Mutating a minibinder against a Bacillus RpiR-type protein

The target is an HTH rpiR-type domain-containing protein from Bacillus.

Target sequence: MPGTRSGIGKIQASLNGLSPELRSIAEHILKHPQDVVHKSITELAEVTNSSEATIFRLCKHLGLQGFQDLKI

Starting binder sequence: SRREVRESLVSYLREELERIHREEGKLSEDEVETYADIVTEKIDDYMERMSSLGDGVIERALMNAIKAFLKNPKEGGLKAFDRAVESVIENN

Backbone model:
């Protein structure tokens, strides 16, 4: 989807540098890119069995300011 | 203005999180920054979603949500924040 292309590329480029916890979330996003578009950070935390803090740390690792930047 | 409301809410949030870190020890310095950033993003998102409401309604809703968050200022508080604001959105 055009709306998630930049975020997908950033995730793919960073996979090898992610901790297992962050990689698990990143892999979920690669398999389900529509979740970034349609889900809140809270909903994404629930479906990945993680926390909003962990998702925010992934965003910071990717060089983003927060989850809304990942949505584009 | 909406900008003044936003800055007041964010300032209050950060001052209270820093006080909790300094005085109560419930949050590390990193946790203060992380949760302040998360709640600030939620404030911006919810202000946009409530843009049809008056500034006073927005300020009261978000201040109440911040106070609910601060009762348990980690993941549980984030859920309390969302519940408080979503209730206002659903009822308006």
């Amino acid at each position: 989807m055009p709306g998630t292309r930049s975020g997908i590329g950033k995730i793919q480029a960073s996979l090898n540098g992610l901790s297992p916890e962050l990689r698990s979330i990143a892999e979920h996003i690669l398999k389900h890119p529509q979740d970034v578009v349609h889900k809140s950070i809270t909903e994404l935390a629930e479906v990945t069995n993680s926390s909003e803090a962990t998702i925010f740390r992934l965003c910071k690792h990717l060089g983003l300011q927060g989850f809304q930047d990942l949505k584009i | 203005s909406r900008r003044e409301v936003r800055e007041s809410l964010v300032s209050y949030l950060r001052e209270e999180l820093e006080r909790i870190h300094r005085e109560e020890g419930k949050l590390s310095e990193d946790e203060v920054e992380t949760y302040a950033d998360i709640v600030t993003e939620k404030i911006d998102d919810y202000m946009e979603r409530m843009s049809s409401l008056g500034d006073g309604v927005i300020e009261r809703a978000l201040m109440n949500a911040i106070k609910a968050f601060l009762k348990n200022p980690k993941e549980g508080g984030l859920k309390a924040f969302d519940r408080a604001v979503e209730s206002v959105i659903e009822n308006n």

All structures and binding outcomes described here are computed, not measured.

Trial 1. E75D, in binder helix 4, makes predicted binding far weaker than in the starting design, which remains the current lead. Glu75 lies against target Ser51 and Glu52 and hydrogen-bonds to the backbone of Glu52 and Ala53. The variant has no reliable binding pose. Aspartate keeps the charge but is one carbon shorter, so it may not reach that backbone.

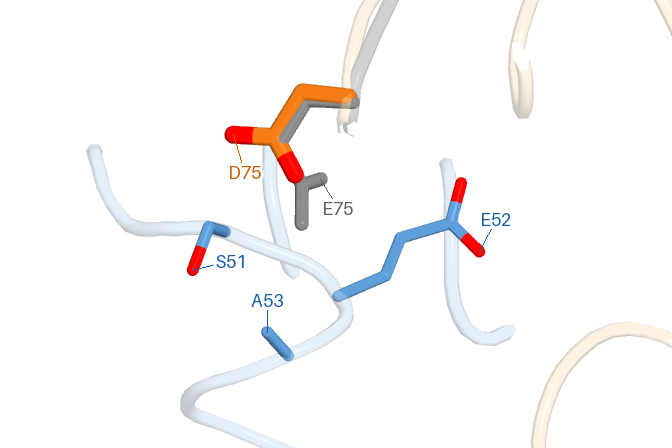
E75D overlaid on the earlier pose near target Ser51, Glu52 and Ala53, with the old side chain gray, the new one orange and target residues blue. Throughout, dashed lines are the polar contacts of just the one model drawn; the text goes by what most predictions agree on, which may be fewer bonds.

Trial 2. With E41Y, in helix 2, the modelled interface deteriorates sharply. Binder Glu41 touches target Phe56, Gly66, Phe67 and Gln68, hydrogen-bonding to the backbone of the last two. The variant cannot be placed with confidence, and a bulky phenol is probably a poor substitute for a carboxylate facing backbone amides.

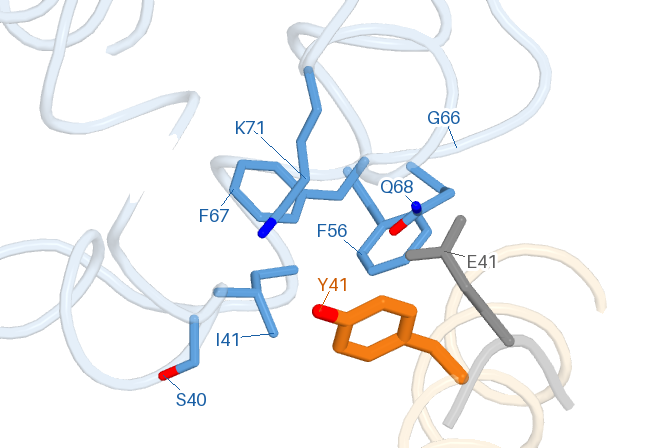
E41Y among target residues including Phe56, Gly66, Phe67 and Gln68.

Trial 3. Combining I38S, K42N and D45S in helix 2 gives much weaker predicted binding. In the current lead, Ile38 rests on target Glu52, Ala53 and Phe56, Lys42 bonds to target Thr42 and Glu52, and Asp45 hydrogen-bonds to target Gln68. Smaller polar residues could forfeit these contacts, but the pose is uncertain and no single mutation can be blamed.

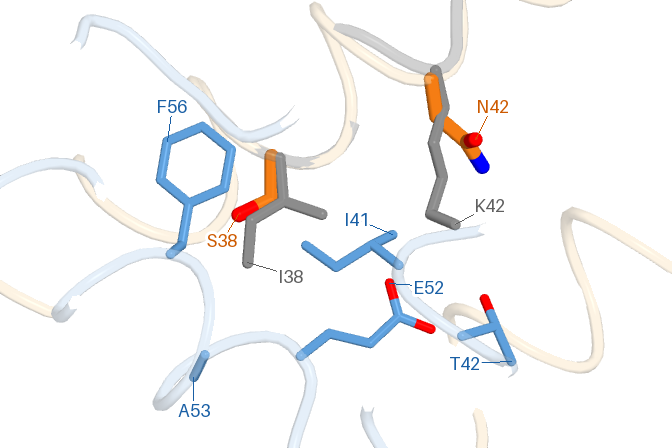
I38S and K42N overlaid on the earlier pose near target Thr42, Glu52, Ala53 and Phe56.

Trial 4. The I38M variant is expected to be a weaker binder. Methionine is still hydrophobic, but no dependable pose emerges. Its flexible chain may fit the target patch of Glu52, Ala53 and Phe56 less snugly than branched isoleucine does.

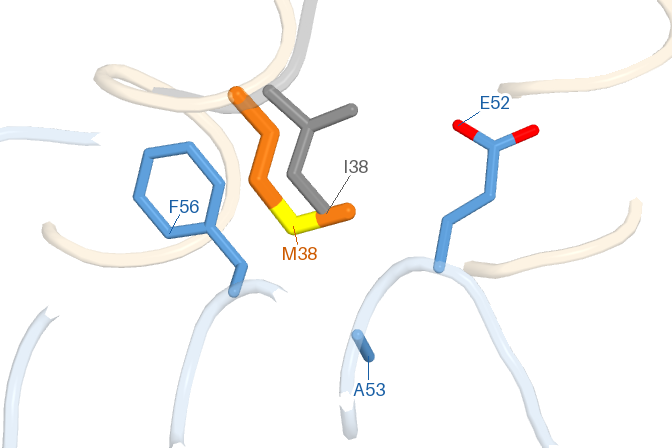
I38M beside target Glu52, Ala53 and Phe56.

Trial 5. E75N leaves predicted binding far weaker, with no trustworthy pose. Asparagine can form hydrogen bonds, but it is neutral and as short as aspartate, so it probably cannot reproduce glutamate's hold on the target backbone.

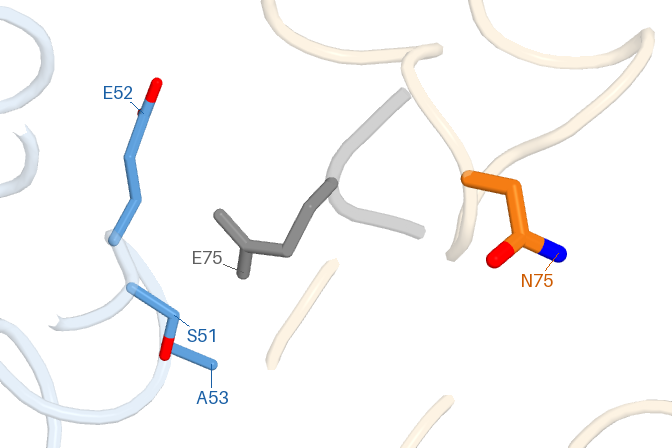
E75N overlaid on the earlier pose near target Ser51, Glu52 and Ala53.

Trial 6. The modelled interface deteriorates greatly with E75V. The new contacts are unresolved, but valine's short hydrocarbon side chain has no way to accept hydrogen bonds from the backbone of target Glu52 and Ala53.

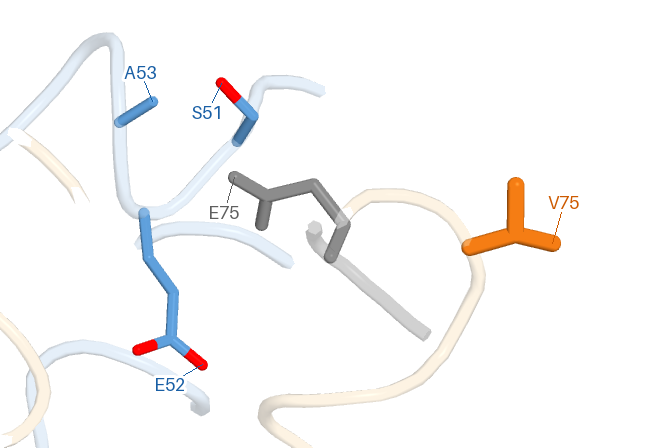
E75V superimposed on the earlier pose beside target Ser51, Glu52 and Ala53.

Trial 7. E75R is expected to give a much weaker binder. Binder Glu75 sits close to the negative charge of target Glu52, so a positive residue might seem attractive, yet the variant finds no convincing pose. The backbone hydrogen bonds apparently outweigh that repulsion.

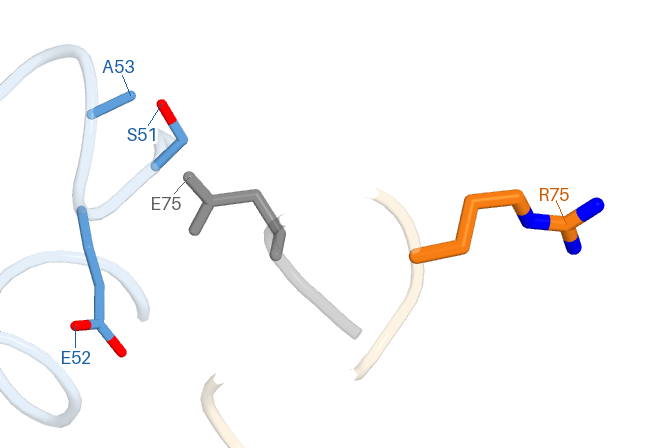
E75R overlaid on the earlier pose near target Ser51, Glu52 and Ala53.

Trial 8. With I38E, E75K and D82T together, predicted binding is far weaker. The set puts a charge at hydrophobic position 38, reverses the charge at 75 and replaces Asp82, which hydrogen-bonds from helix 4 to target Thr42. The pose is unreliable, and the three effects cannot be separated.

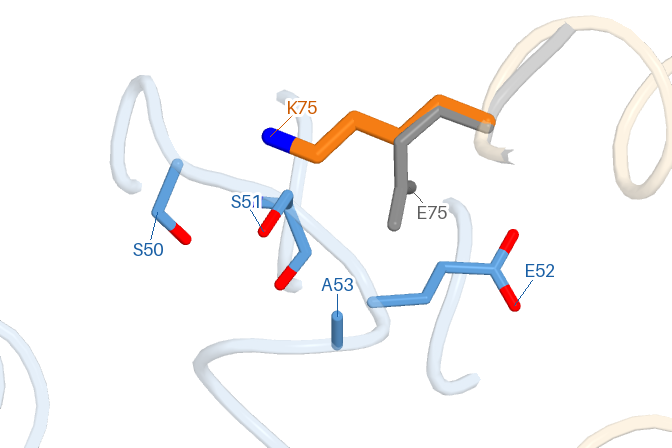
E75K superimposed on the earlier pose beside target Ser50, Ser51, Glu52 and Ala53.

Trial 9. E31D, in helix 2, makes predicted binding far stronger. Glu31 has no steady target contact, whereas Asp31 forms a salt bridge with target Arg57, and neighbouring binder Asp30 gains one too. The shorter side chain may let both carboxylates gather around the arginine's positive charge. This variant becomes the current lead.

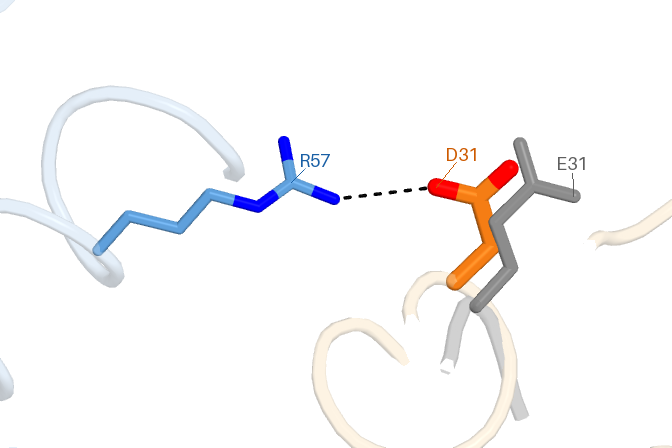
E31D beside target Arg57.

Trial 10. Y35F, K42A and E75N together cause the modelled interface to deteriorate severely, leaving no reliable pose. Binder Tyr35, which touches target Ala53, loses its hydroxyl, and alanine cannot make Lys42's salt bridge to target Glu52 or its hydrogen bond to Thr42. E75N was very damaging alone and may suffice to explain the result.

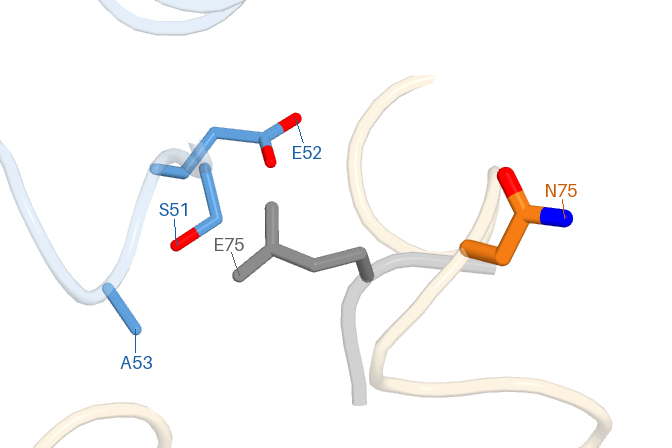
E75N with target Ser51, Glu52 and Ala53.

Trial 11. The variant carrying S8K, D45V and D82N is expected to be a stronger binder. Asn82 keeps the hydrogen bond to target Thr42 while removing a negative charge near target Glu52, plausibly easing repulsion. Val45 touches target Gln68 as Asp45 did, and binder Glu41 gains contact with target Phe56. Position 8, in helix 1, has no steady contact before or after. None of the three is tested alone, and all pass into the current lead.

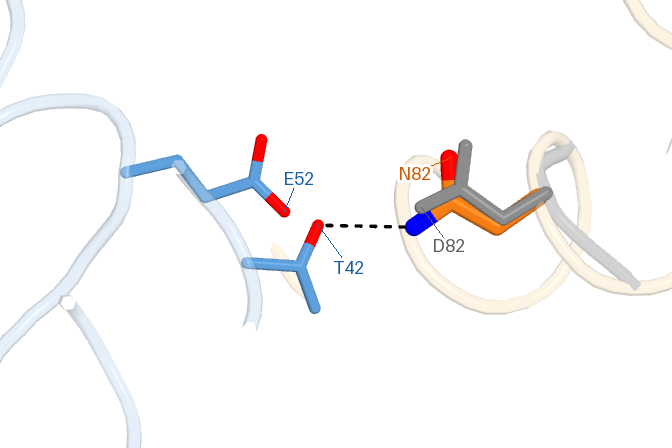
D82N beside target Thr42 and Glu52.

Trial 12. With D37G, in helix 2, the modelled interface improves. Asp37 lies against target Phe56 and forms a salt bridge with Lys60, while glycine only grazes Phe56. Binder Thr34 now meets target Phe56 and Arg57 and hydrogen-bonds to the arginine, although Glu41 loses packing against target Phe56 and Phe67, and Glu75 against target Glu52. Removing the side chain may let this part of the helix settle closer. D37G is carried forward.

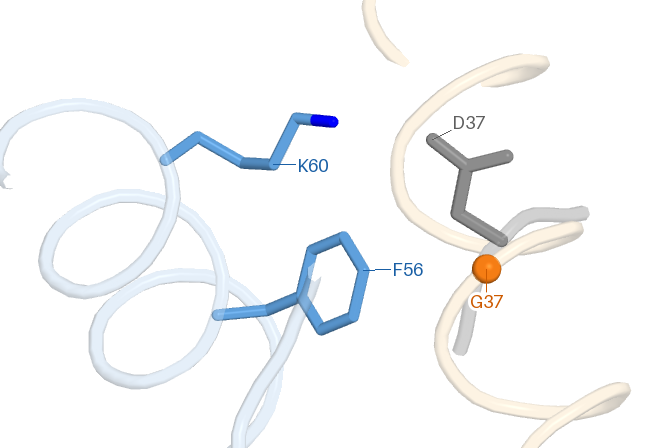
D37G beside target Phe56 and Lys60.

Trial 13. G37N, I38V and E41Q together make predicted binding much weaker. Asn37 rests on target Phe56, Val38 keeps Phe56 but loses target Glu52 and Ala53, and binder Thr34 lets go of target Arg57. Gln41 retains the backbone hydrogen bonds, though without a charge. Added bulk at 37, reduced packing at 38 and neutrality at 41 could each contribute.

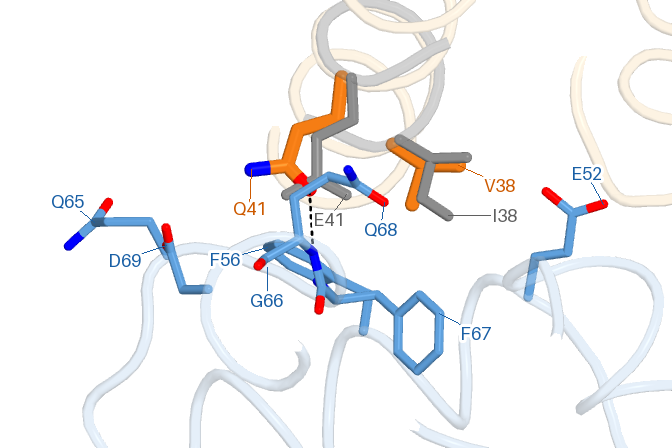
E41Q and I38V among target residues including Glu52, Phe56, Phe67 and Gln68.

Trial 14. E29K leaves predicted binding essentially unchanged. Neither glutamate nor lysine at this helix 2 position makes a lasting target contact, which probably explains why the charge reversal matters so little. The current lead keeps Glu29.

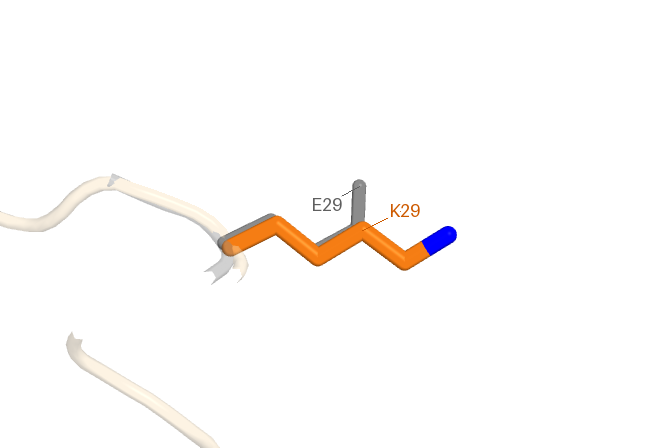
E29K, with no target residue near enough to be drawn.

Trial 15. I38T is expected to produce a far weaker binder. Threonine still touches target Glu52 and Phe56 but loses Ala53. Binder Thr34 loses target Phe56 and its hydrogen bond to Arg57, and binder Glu75 loses target Ser51. New contacts from Glu41 to target Phe67 and Asn82 to target Glu52 do not compensate. Threonine is branched like isoleucine, so size and hydrophobicity appear to matter as well as shape.

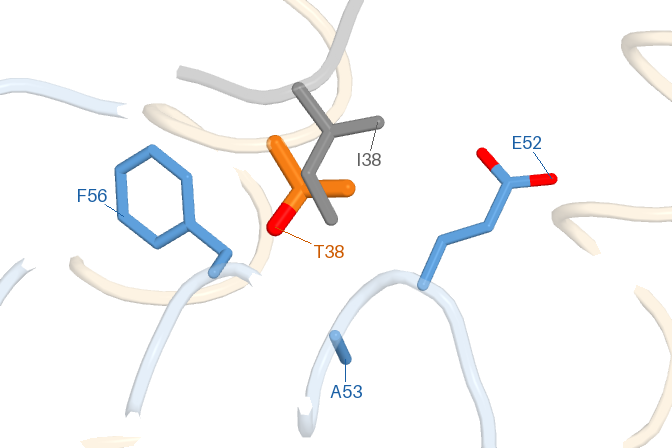
I38T beside target Glu52, Ala53 and Phe56.

Trial 16. Under G37L, K42A and E75N, the modelled interface deteriorates sharply. Leu37 meets target Phe56, but Ala42 and Asn75 lose their predecessors' contacts. Binder Thr34 also parts from target Arg57, and Ile38 from target Ala53. A new salt bridge between binder Lys79 and target Glu46 seems too little to offset these losses.

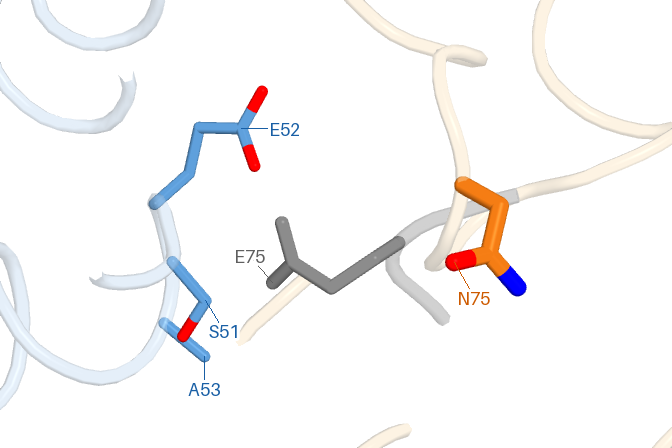
E75N near target Ser51, Glu52 and Ala53.

Trial 17. With D30E, E75L and L78F, predicted binding is weaker. Glu30 merely brushes target Arg57 where Asp30 formed a salt bridge, and binder Asp31 and Thr34 lose their hold on that arginine too. Leu75 makes no steady contact, while Phe78 rests on target Glu52 as leucine did. Binder Lys79 again pairs with target Glu46. Both the loosening around Arg57 and the loss of Glu75's backbone bonds are plausible causes.

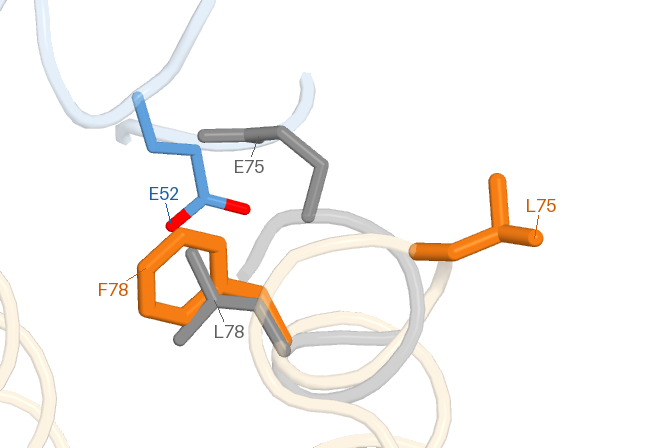
E75L and L78F beside target Glu52, with the old binder overlaid on the new pose.

The best design overall is the variant from trial 12, carrying S8K, E31D, D37G, D45V and D82N. Its interface is modelled with confidence, and it is expected to be a far stronger binder than the starting design.

Final binder sequence: SRREVREKLVSYLREELERIHREEGKLSEDDVETYAGIVTEKIDVYMERMSSLGDGVIERALMNAIKAFLKNPKEGGLKAFNRAVESVIENN

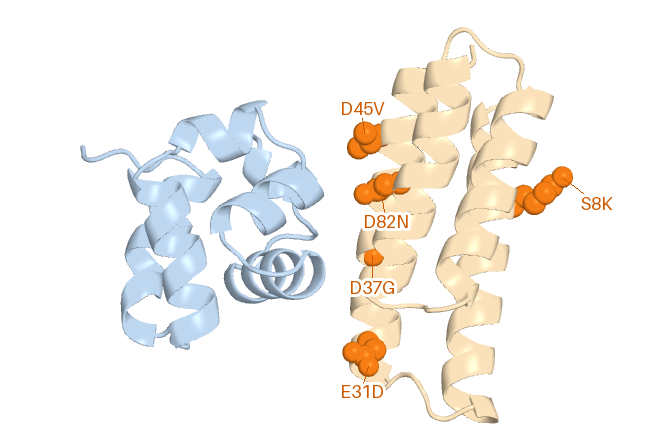
The whole final complex, with the target pale blue, the binder pale orange and side chains that differ from the start as orange spheres.

Against this target, the predictions favor glutamates at binder positions 41 and 75, hydrogen-bonded to the target backbone at Phe67 and Gln68 and at Glu52 and Ala53, respectively. They favor isoleucine at 38 over the target's Ala53 and Phe56 patch, and binder Asp30, Asp31 and Thr34 around target Arg57, with glycine at 37 apparently making room. Binder Lys42 and Asn82 supply polar contacts around target Thr42 and Glu52, and binder Tyr35 and Leu78 add packing, though these positions are only varied alongside others.

The predictions argue against shorter, hydrophobic or positive replacements at 75, tyrosine at 41, and smaller, polar or more flexible residues at 38. They also suggest judging a contact by its effect on its neighbours, since giving up the salt bridge at 37 accompanies a better modelled interface overall.